The target, cytokinin riboside 5'-monophosphate phosphoribohydrolase from Alphaproteobacteria: MPKLKSICVYCGSSNEVKPAYIELARALGRSLAQQDLKLVYGGGGVGLMGACARAVHEAGGEVLGIMPKFLLQKERIFEDVEHRIVDDMHTRKQMMFDESDAFIVLPGGIGTLEEAVEMLSWARLGLHAKPMAFLDEDGFWSPFFELMDHIIDGKFTPEEFRACLVHEKTPEGALSALRDRVIVMDS

The starting design, an 87-residue minibinder: GETLLDKLLKKLAKKVAKIKKRRGGDEKPTKNVIRFARLQLRVSFFKMKREGKGEDEDFREMYKEFKGMDFDEFEKKMRKYMKEAEQ

In silico complex, binder last:
């Protein structure tokens, strides 16, 4: 039976967010380790990004951080896990995609949104069909899903695209939704 | 007769039928899984074409049949094969 082996997580890097967001990232990290899923992420050591990676590592799970050279001087990395240093953002995005079977989007800012929308755009164009789920406890992403409903209702995106718009409230729910979407990936 | 596409859809339908059972038969999540299966199949065909399968006669016939099938037709076949898999 085909199964997920690695999950890419897109998320915010700010420490000044509500503690509940940080705890959600930790809970996700523990779930990834418990389910023997490798974390692929942007390499940052702070905020949700750092919290998730640290939780995976401390629970004995595997982590791969992918960090562009120009951000090494601007961001702290989580030094205790494997990192790959790449030349630019394009290479970083491509490697994070290539190393991952599916994606989870935690709360985050404009960079997180850009990453999520890019994956949705690639899926819309038929360039990939790797599963992706947005994960929050408190409806952080609800305004985004309302916007996507608005766009689909306006006929700018086909109704069928709703299959790519996955919104879950728990790590276990998100991972289950991703597993349900591993249908054709072996052939 | 049964086409190569039909054989593939029967295989996919077995997987989706298992997902439907695990979720208690819920209709809305099942339809979204069927939609996602169609997306994944489309991407798989695109990949095969890029990898040089475009000249294969079996691939071309299967791809032509797939492209000629809208979602309603795809869903109908998938649900038919899901019911057969449950028997």
């Amino acid at each position: 039976m085909p199964k997920l082996k690695s999950i890419c997580v897109y998320c915010g890097s700010s420490n000044e967010v509500k503690p509940a967001y940080i705890e959600l990232a930790r809970a996700l990290g523990r779930s990834l380790a418990q389910q023997d899923l490798k974390l692929v992420y942007g390499g940052g050591g702070v905020g949700l990004m750092g919290a998730c990676a640290r939780a995976v590592h401390e629970a004995g799970g595997e982590v791969l951080g992918i960090m562009p050279k120009f951000l090494l001087q601007k961001e702290r990395i989580f030094e205790d896990v494997e990192h790959r240093i790449v030349d630019d953002m394009h290479t970083r995005k491509q490697m994070m995609f290539d190393e991952s079977d599916a994606f989870i989007v935690l709360p985050g800012g404009i960079g997180t949104l850009e990453e999520a929308v890019e994956m949705l755009s690639w899926a819309r164009l038929g360039l990939h069909a790797k599963p992706m789920a947005f994960l929050d406890e408190d409806g952080f992403w609800s305004p985004f899903f309302e916007l996507m409903d608005h766009i689909i209702d306006g006929k700018f995106t086909p109704e069928e695209f709703r299959a790519c718009l996955v919104h879950e409230k728990t790590p276990e729910g998100a991972l289950s939704a991703l597993r349900d979407r591993v249908i054709v990936m072996d052939s | 007769g049964e086409t190569l596409l039909d054989k593939l859809l029967k295989k996919l339908a077995k997987k989706v039928a298992k997902i439907k059972k695990r979720r208690g038969g819920d209709e809305k999540p099942t339809k979204n899984v069927i939609r996602f299966a169609r997306l994944q199949l489309r991407v798989s065909f695109f990949k095969m074409k890029r990898e040089g399968k475009g000249e294969d006669e079996d691939f071309r016939e299967m791809y032509k049949e797939f492209k000629g099938m809208d979602f309603d037709e795809f869903e109908k076949k998938m649900r038919k094969y899901m019911k057969e898999a449950e028997q």

The site combined a target loop around G126 to P131, a helical patch at E160 and A163, and a stretch from S176 onward near the C-terminus. Binder helix 1 lay against that last stretch, with R22 and R23 paired to the target's D180. Helix 2 spanned the site, bringing F36, L39, Q40 and V43 to the target's A129.

All structures were model-generated, and all binding effects were predicted from them rather than measured. Each variant was compared with its parent, the best design up to that point.

## Variant 1: F36E

Binder F36, on helix 2, rested against the target's A129, P131, A163 and R181. It was through F36E that the binder was modified, and its predicted affinity fell sharply. No reliable binding pose emerged. Glutamate probably lost the ring's packing while placing a charge on a largely nonpolar patch.

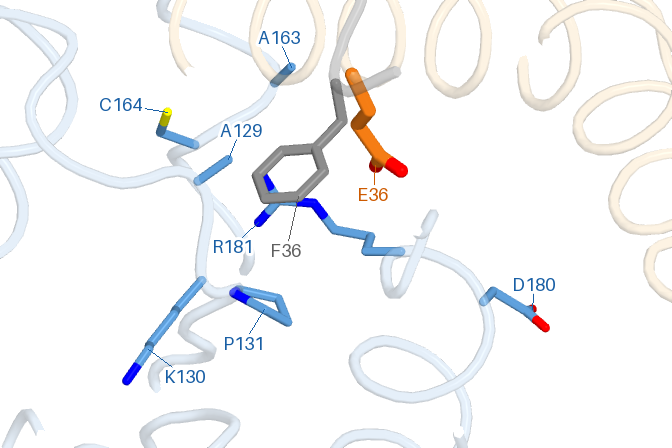
F36E near target A129, P131, A163 and R181, with the old side chain gray, the new one orange and target residues blue. Only one of the repeated predictions is pictured each time, with dashes for its possible hydrogen bonds; the description keeps to bonds found in a majority of the models.

## Variant 2: F36D

F36D replaced the same ring, which lay on target A129, P131, A163 and R181, with a shorter acid. Modeling suggested that this loosened binding greatly. Again the binder could not be placed with confidence. The nearby positive charge of target R181 apparently compensated for neither acid.

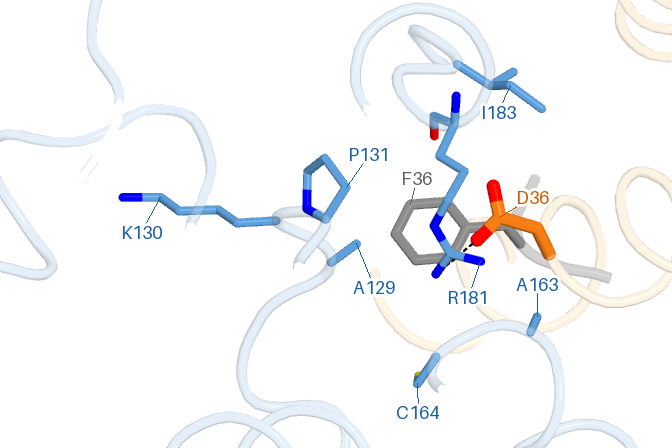
F36D beside target A129, P131, A163 and R181.

## Variant 3: R22H

Binder R22, on helix 1, formed a salt bridge with target D180. Under R22H, predicted binding was essentially unaffected. Histidine made no lasting contact, and binder F36 lost touch with target A129. This bridge seemed dispensable, perhaps because binder R23 also paired with D180. The parent was kept.

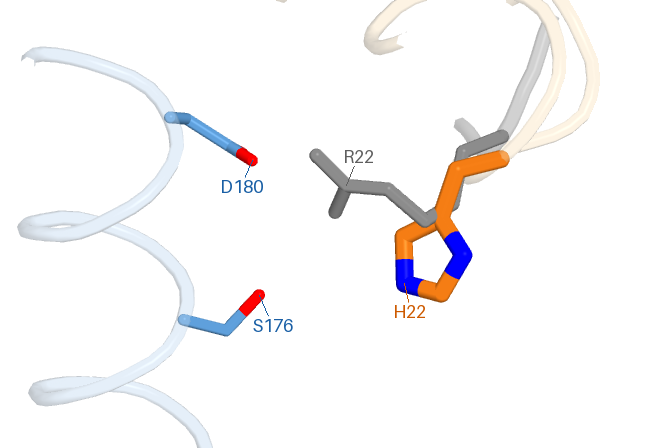
R22H with target S176 and D180.

## Variant 4: L41M

Binder L41, on helix 2, only grazed target V184. Carrying L41M, the binder was predicted to bind much as before. Methionine was just as marginal to the interface, so exchanging these nonpolar side chains probably mattered little. The change was not retained.

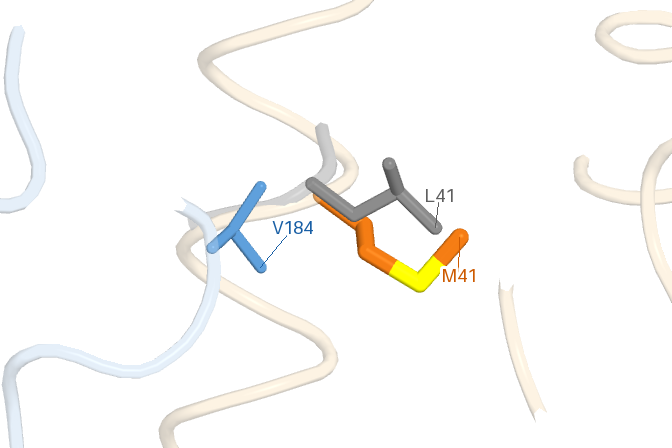
L41M next to target V184.

## Variant 5: Q40I

Binder Q40, on helix 2, hydrogen-bonded to the target backbone at A129, R181, I183 and V184, and leaned on A129 and V184. When Q40I was applied, binding was expected to weaken severely. No dependable pose was found. Isoleucine's side chain cannot form hydrogen bonds, so it likely left target backbone groups without a partner.

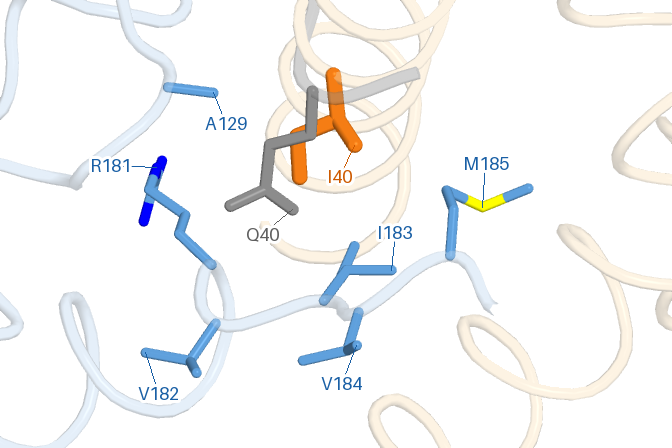
Q40I among target A129, R181, I183 and V184.

## Variant 6: R22A

R22A cut the binder arginine that paired with target D180 back to a methyl group. Predicted affinity fell. Alanine held no steady contact, and the binder shifted: its L12 left target I183 and V184, and its R35 left E160. Meanwhile, binder F36 gained target V184 and M185, and binder L39 gained A163.

Histidine had lost the same salt bridge without evident cost, so that loss alone was an insufficient explanation. A larger or more polar side chain may have helped keep helix 1 in position.

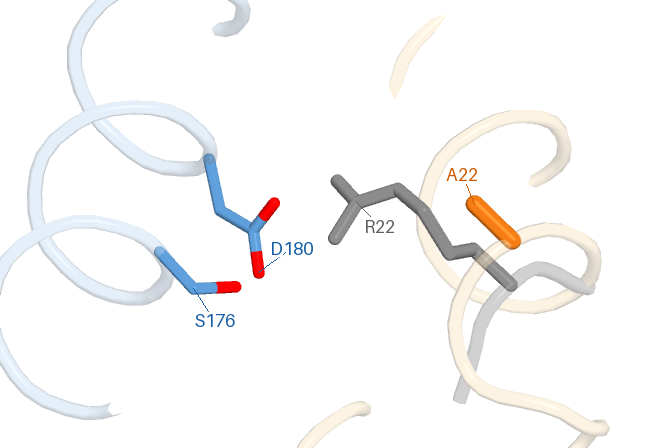
R22A with target S176 and D180.

## Variant 7: I19Y

Binder I19, on helix 1, sat against target D180. Modeling suggested that I19Y loosened binding drastically relative to the parent. The variant had no trustworthy pose. Tyrosine's long, rigid side chain may have been too large for the space between helix 1 and the target.

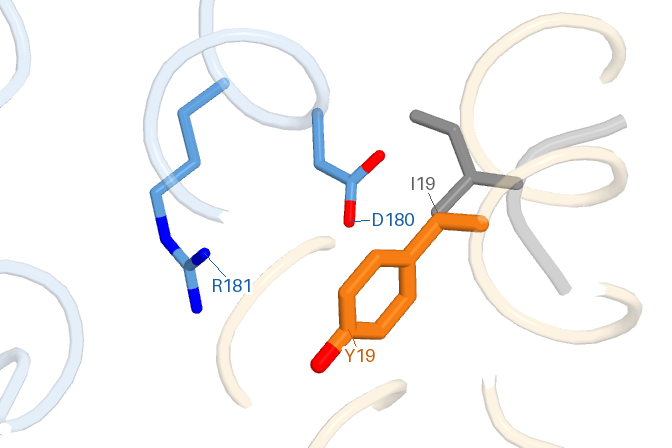
I19Y beside target D180 and R181.

## Variant 8: V43A

Binder V43, on helix 2, touched the target loop at G126, H128 and A129. Under V43A, computed binding stayed about the same. Alanine still reached H128 and A129. Binder F36 and L39 lost target A129, while binder R42 gained a hydrogen bond to the backbone of target R124. These effects may have balanced, and the parent remained.

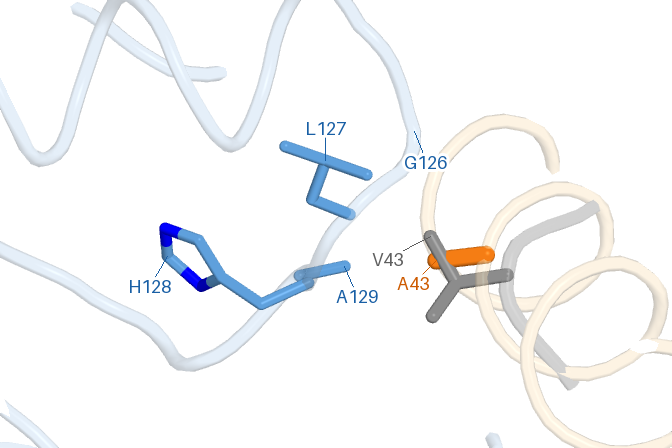
V43A against target G126, L127, H128 and A129.

## Variant 9: Q40F

Q40F put an aromatic ring in place of the binder amide that bonded to the target backbone at A129, R181, I183 and V184. The binder was now predicted to bind less readily. Its placement was uncertain, but added nonpolar surface seemed a poor substitute for hydrogen bonding.

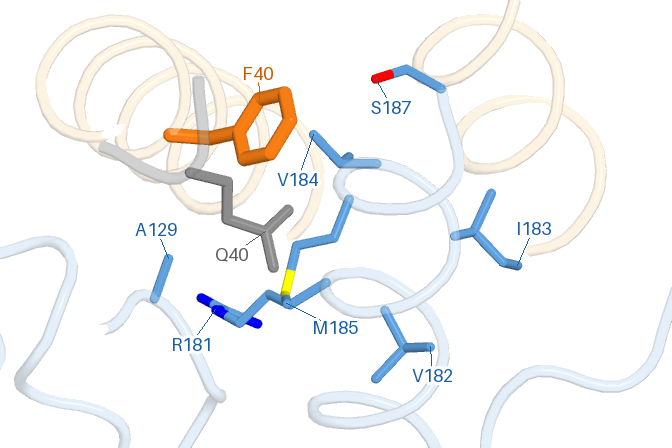
Q40F near target A129 and R181 to M185.

## Variant 10: Q40K

Q40K exchanged the same backbone-bonding glutamine for a flexible, positively charged residue. With this change, contact with the target was expected to weaken. Lysine lay against target M185 and made none of the original hydrogen bonds. Binder L12 and A37 lost target I183, and binder R35 lost E160.

Together, the replacements at position 40 suggested a need for glutamine's reach and neutral amide, which can both donate and accept hydrogen bonds. The starting design was still the parent.

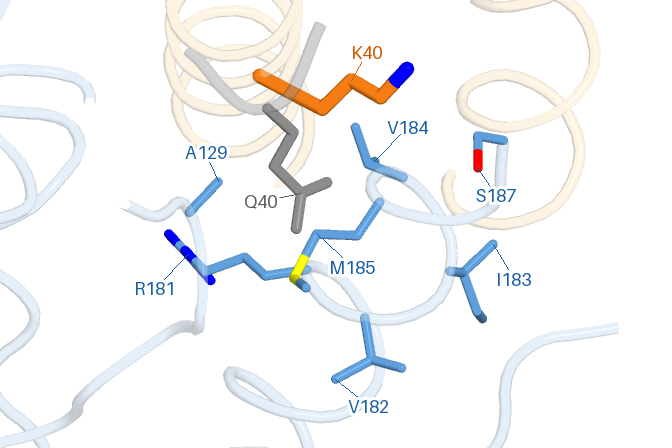
Q40K near target A129, I183, V184 and M185.

## Variant 11: F46K

Binder F46, on helix 2, just brushed target G126. The binder was modified through F46K, and its predicted affinity rose. Lysine made only glancing contact with target L125 and G126, and binder F36 lost A129, so the contacts did not explain the gain. A charged residue may simply have suited the interface rim better than a little-used ring. F46K was carried forward.

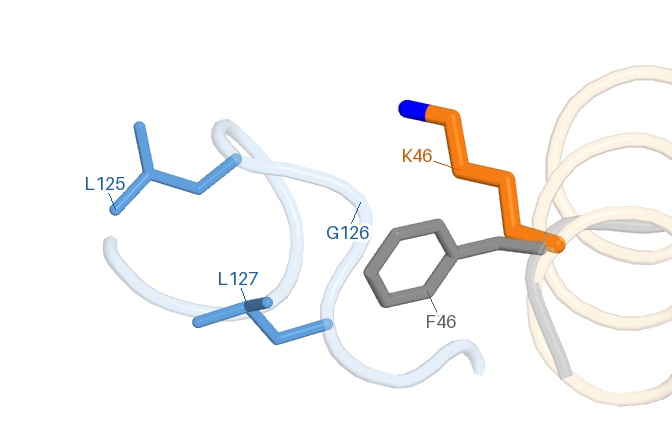
F46K beside target L125, G126 and L127.

## Variant 12: L39F

Binder L39, on helix 2, touched target A129. The modeled complex suggested that L39F, added to the F46K parent, tightened binding. Phenylalanine kept A129 and also reached target A123 and C164, probably filling a nonpolar hollow more fully than leucine had.

Elsewhere, binder V33 met target D180, and binder R50 hydrogen-bonded to the backbone of G126. Binder L12 and L41 lost target I183 and V184, respectively. F46K+L39F became the parent.

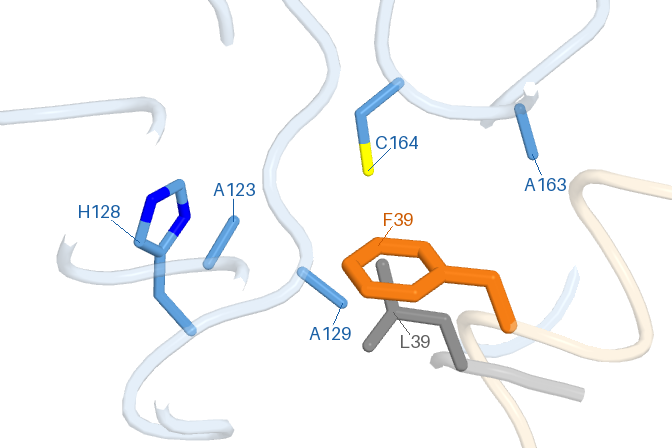
L39F among target A123, A129, A163 and C164.

## Variant 13: K15W

Binder K15, on helix 1, lay along target I183 and hydrogen-bonded to its backbone. Under K15W, predicted binding was worse. Tryptophan kept the packing but lost the bond. Binder Q40 also lost its bond to I183, binder A37 lost contact with that residue, and binder L12 traded target V184 for M185. Lysine's slender chain and polar tip probably suited this stretch better than a bulky ring. The change was discarded.

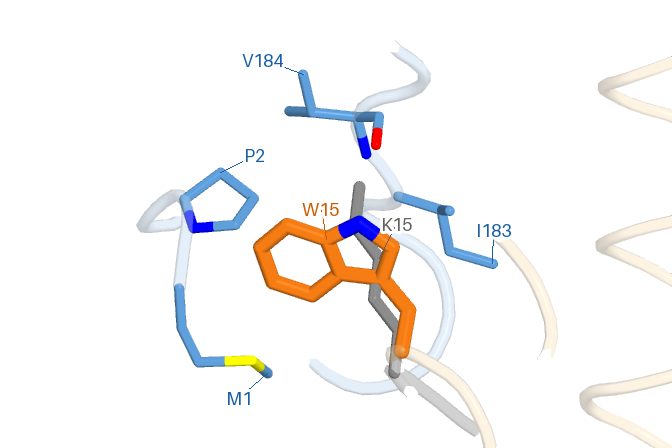
K15W near target I183 and V184, with M1 and P2 also drawn.

## Variant 14: F36R

In the current parent, binder F36 contacted target P131, A163 and R181. Bearing F36R, the binder was predicted to bind far less readily. No convincing pose remained. Charges of both signs had now fared badly here, which pointed to a need for nonpolar packing. F36 was kept.

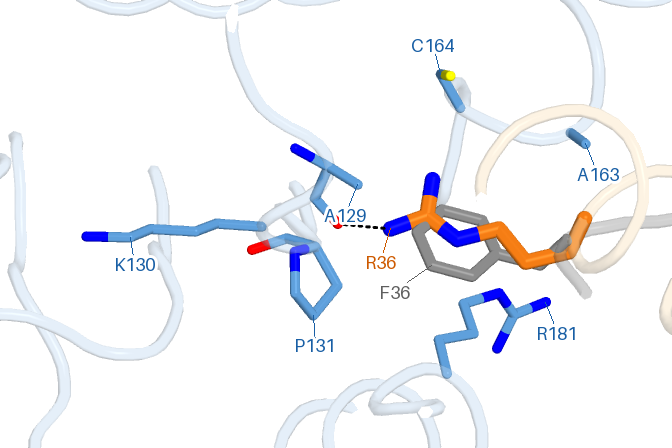
F36R beside target P131, A163 and R181.

## Variant 15: N32D

Binder N32, on helix 2, made only slight contact with target R181 in the parent. When N32D was applied, binding was expected to strengthen. Aspartate also scarcely touched R181, though longer-range attraction between their opposite charges may have helped.

The contact differences lay elsewhere. Binder K15 gained target V184 and a hydrogen bond to the backbone of D186, and binder I19 reached I183. Binder F36 lost target A163, binder A37 lost I183, and binder Q40 lost its bond to A129. The cause of the gain was therefore uncertain. N32D was retained.

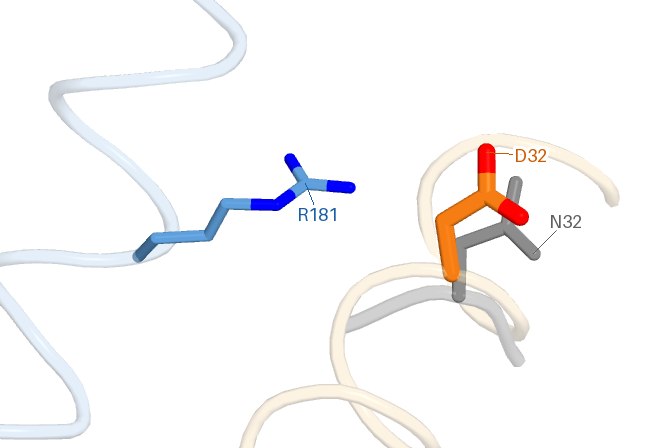
N32D with target R181.

## The final design

The best design was N32D+L39F+F46K. It was predicted to bind far better than the start, and its interface was modeled with confidence.

Its sequence: GETLLDKLLKKLAKKVAKIKKRRGGDEKPTKDVIRFARFQLRVSFKKMKREGKGEDEDFREMYKEFKGMDFDEFEKKMRKYMKEAEQ

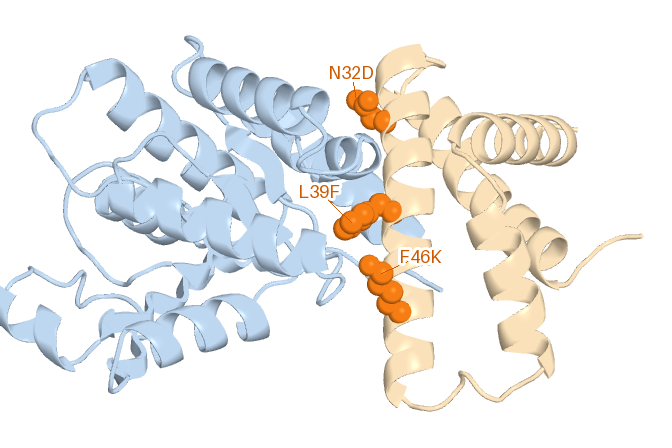
The whole final complex, with the target pale blue, the binder pale orange and the side chains that differ from the start as orange spheres.

## What the target wanted

The predictions favored a helix 2 core of nonpolar rings beside a polar anchor. In the final model, binder F36 covered target P131, R181, V184 and M185, while binder F39 covered A123, A129, A163 and C164. Binder Q40 hydrogen-bonded to the backbone of target V184, and glutamine outperformed every replacement tried.

On helix 1, the predictions favored lysine at 15 for packing and backbone bonding, and the compact isoleucine at 19. Binder R22 and R23 paired with target D180, although histidine was tolerated at 22. Binder R38 and R42, on helix 2, formed salt bridges with target E160, but their importance was untested. At the margins, aspartate at 32 and lysine at 46 were preferred, while L41M and V43A made little difference.

The predictions argued against charge at binder position 36, loss of the amide at 40, large aromatics at 15 or 19, and alanine at 22.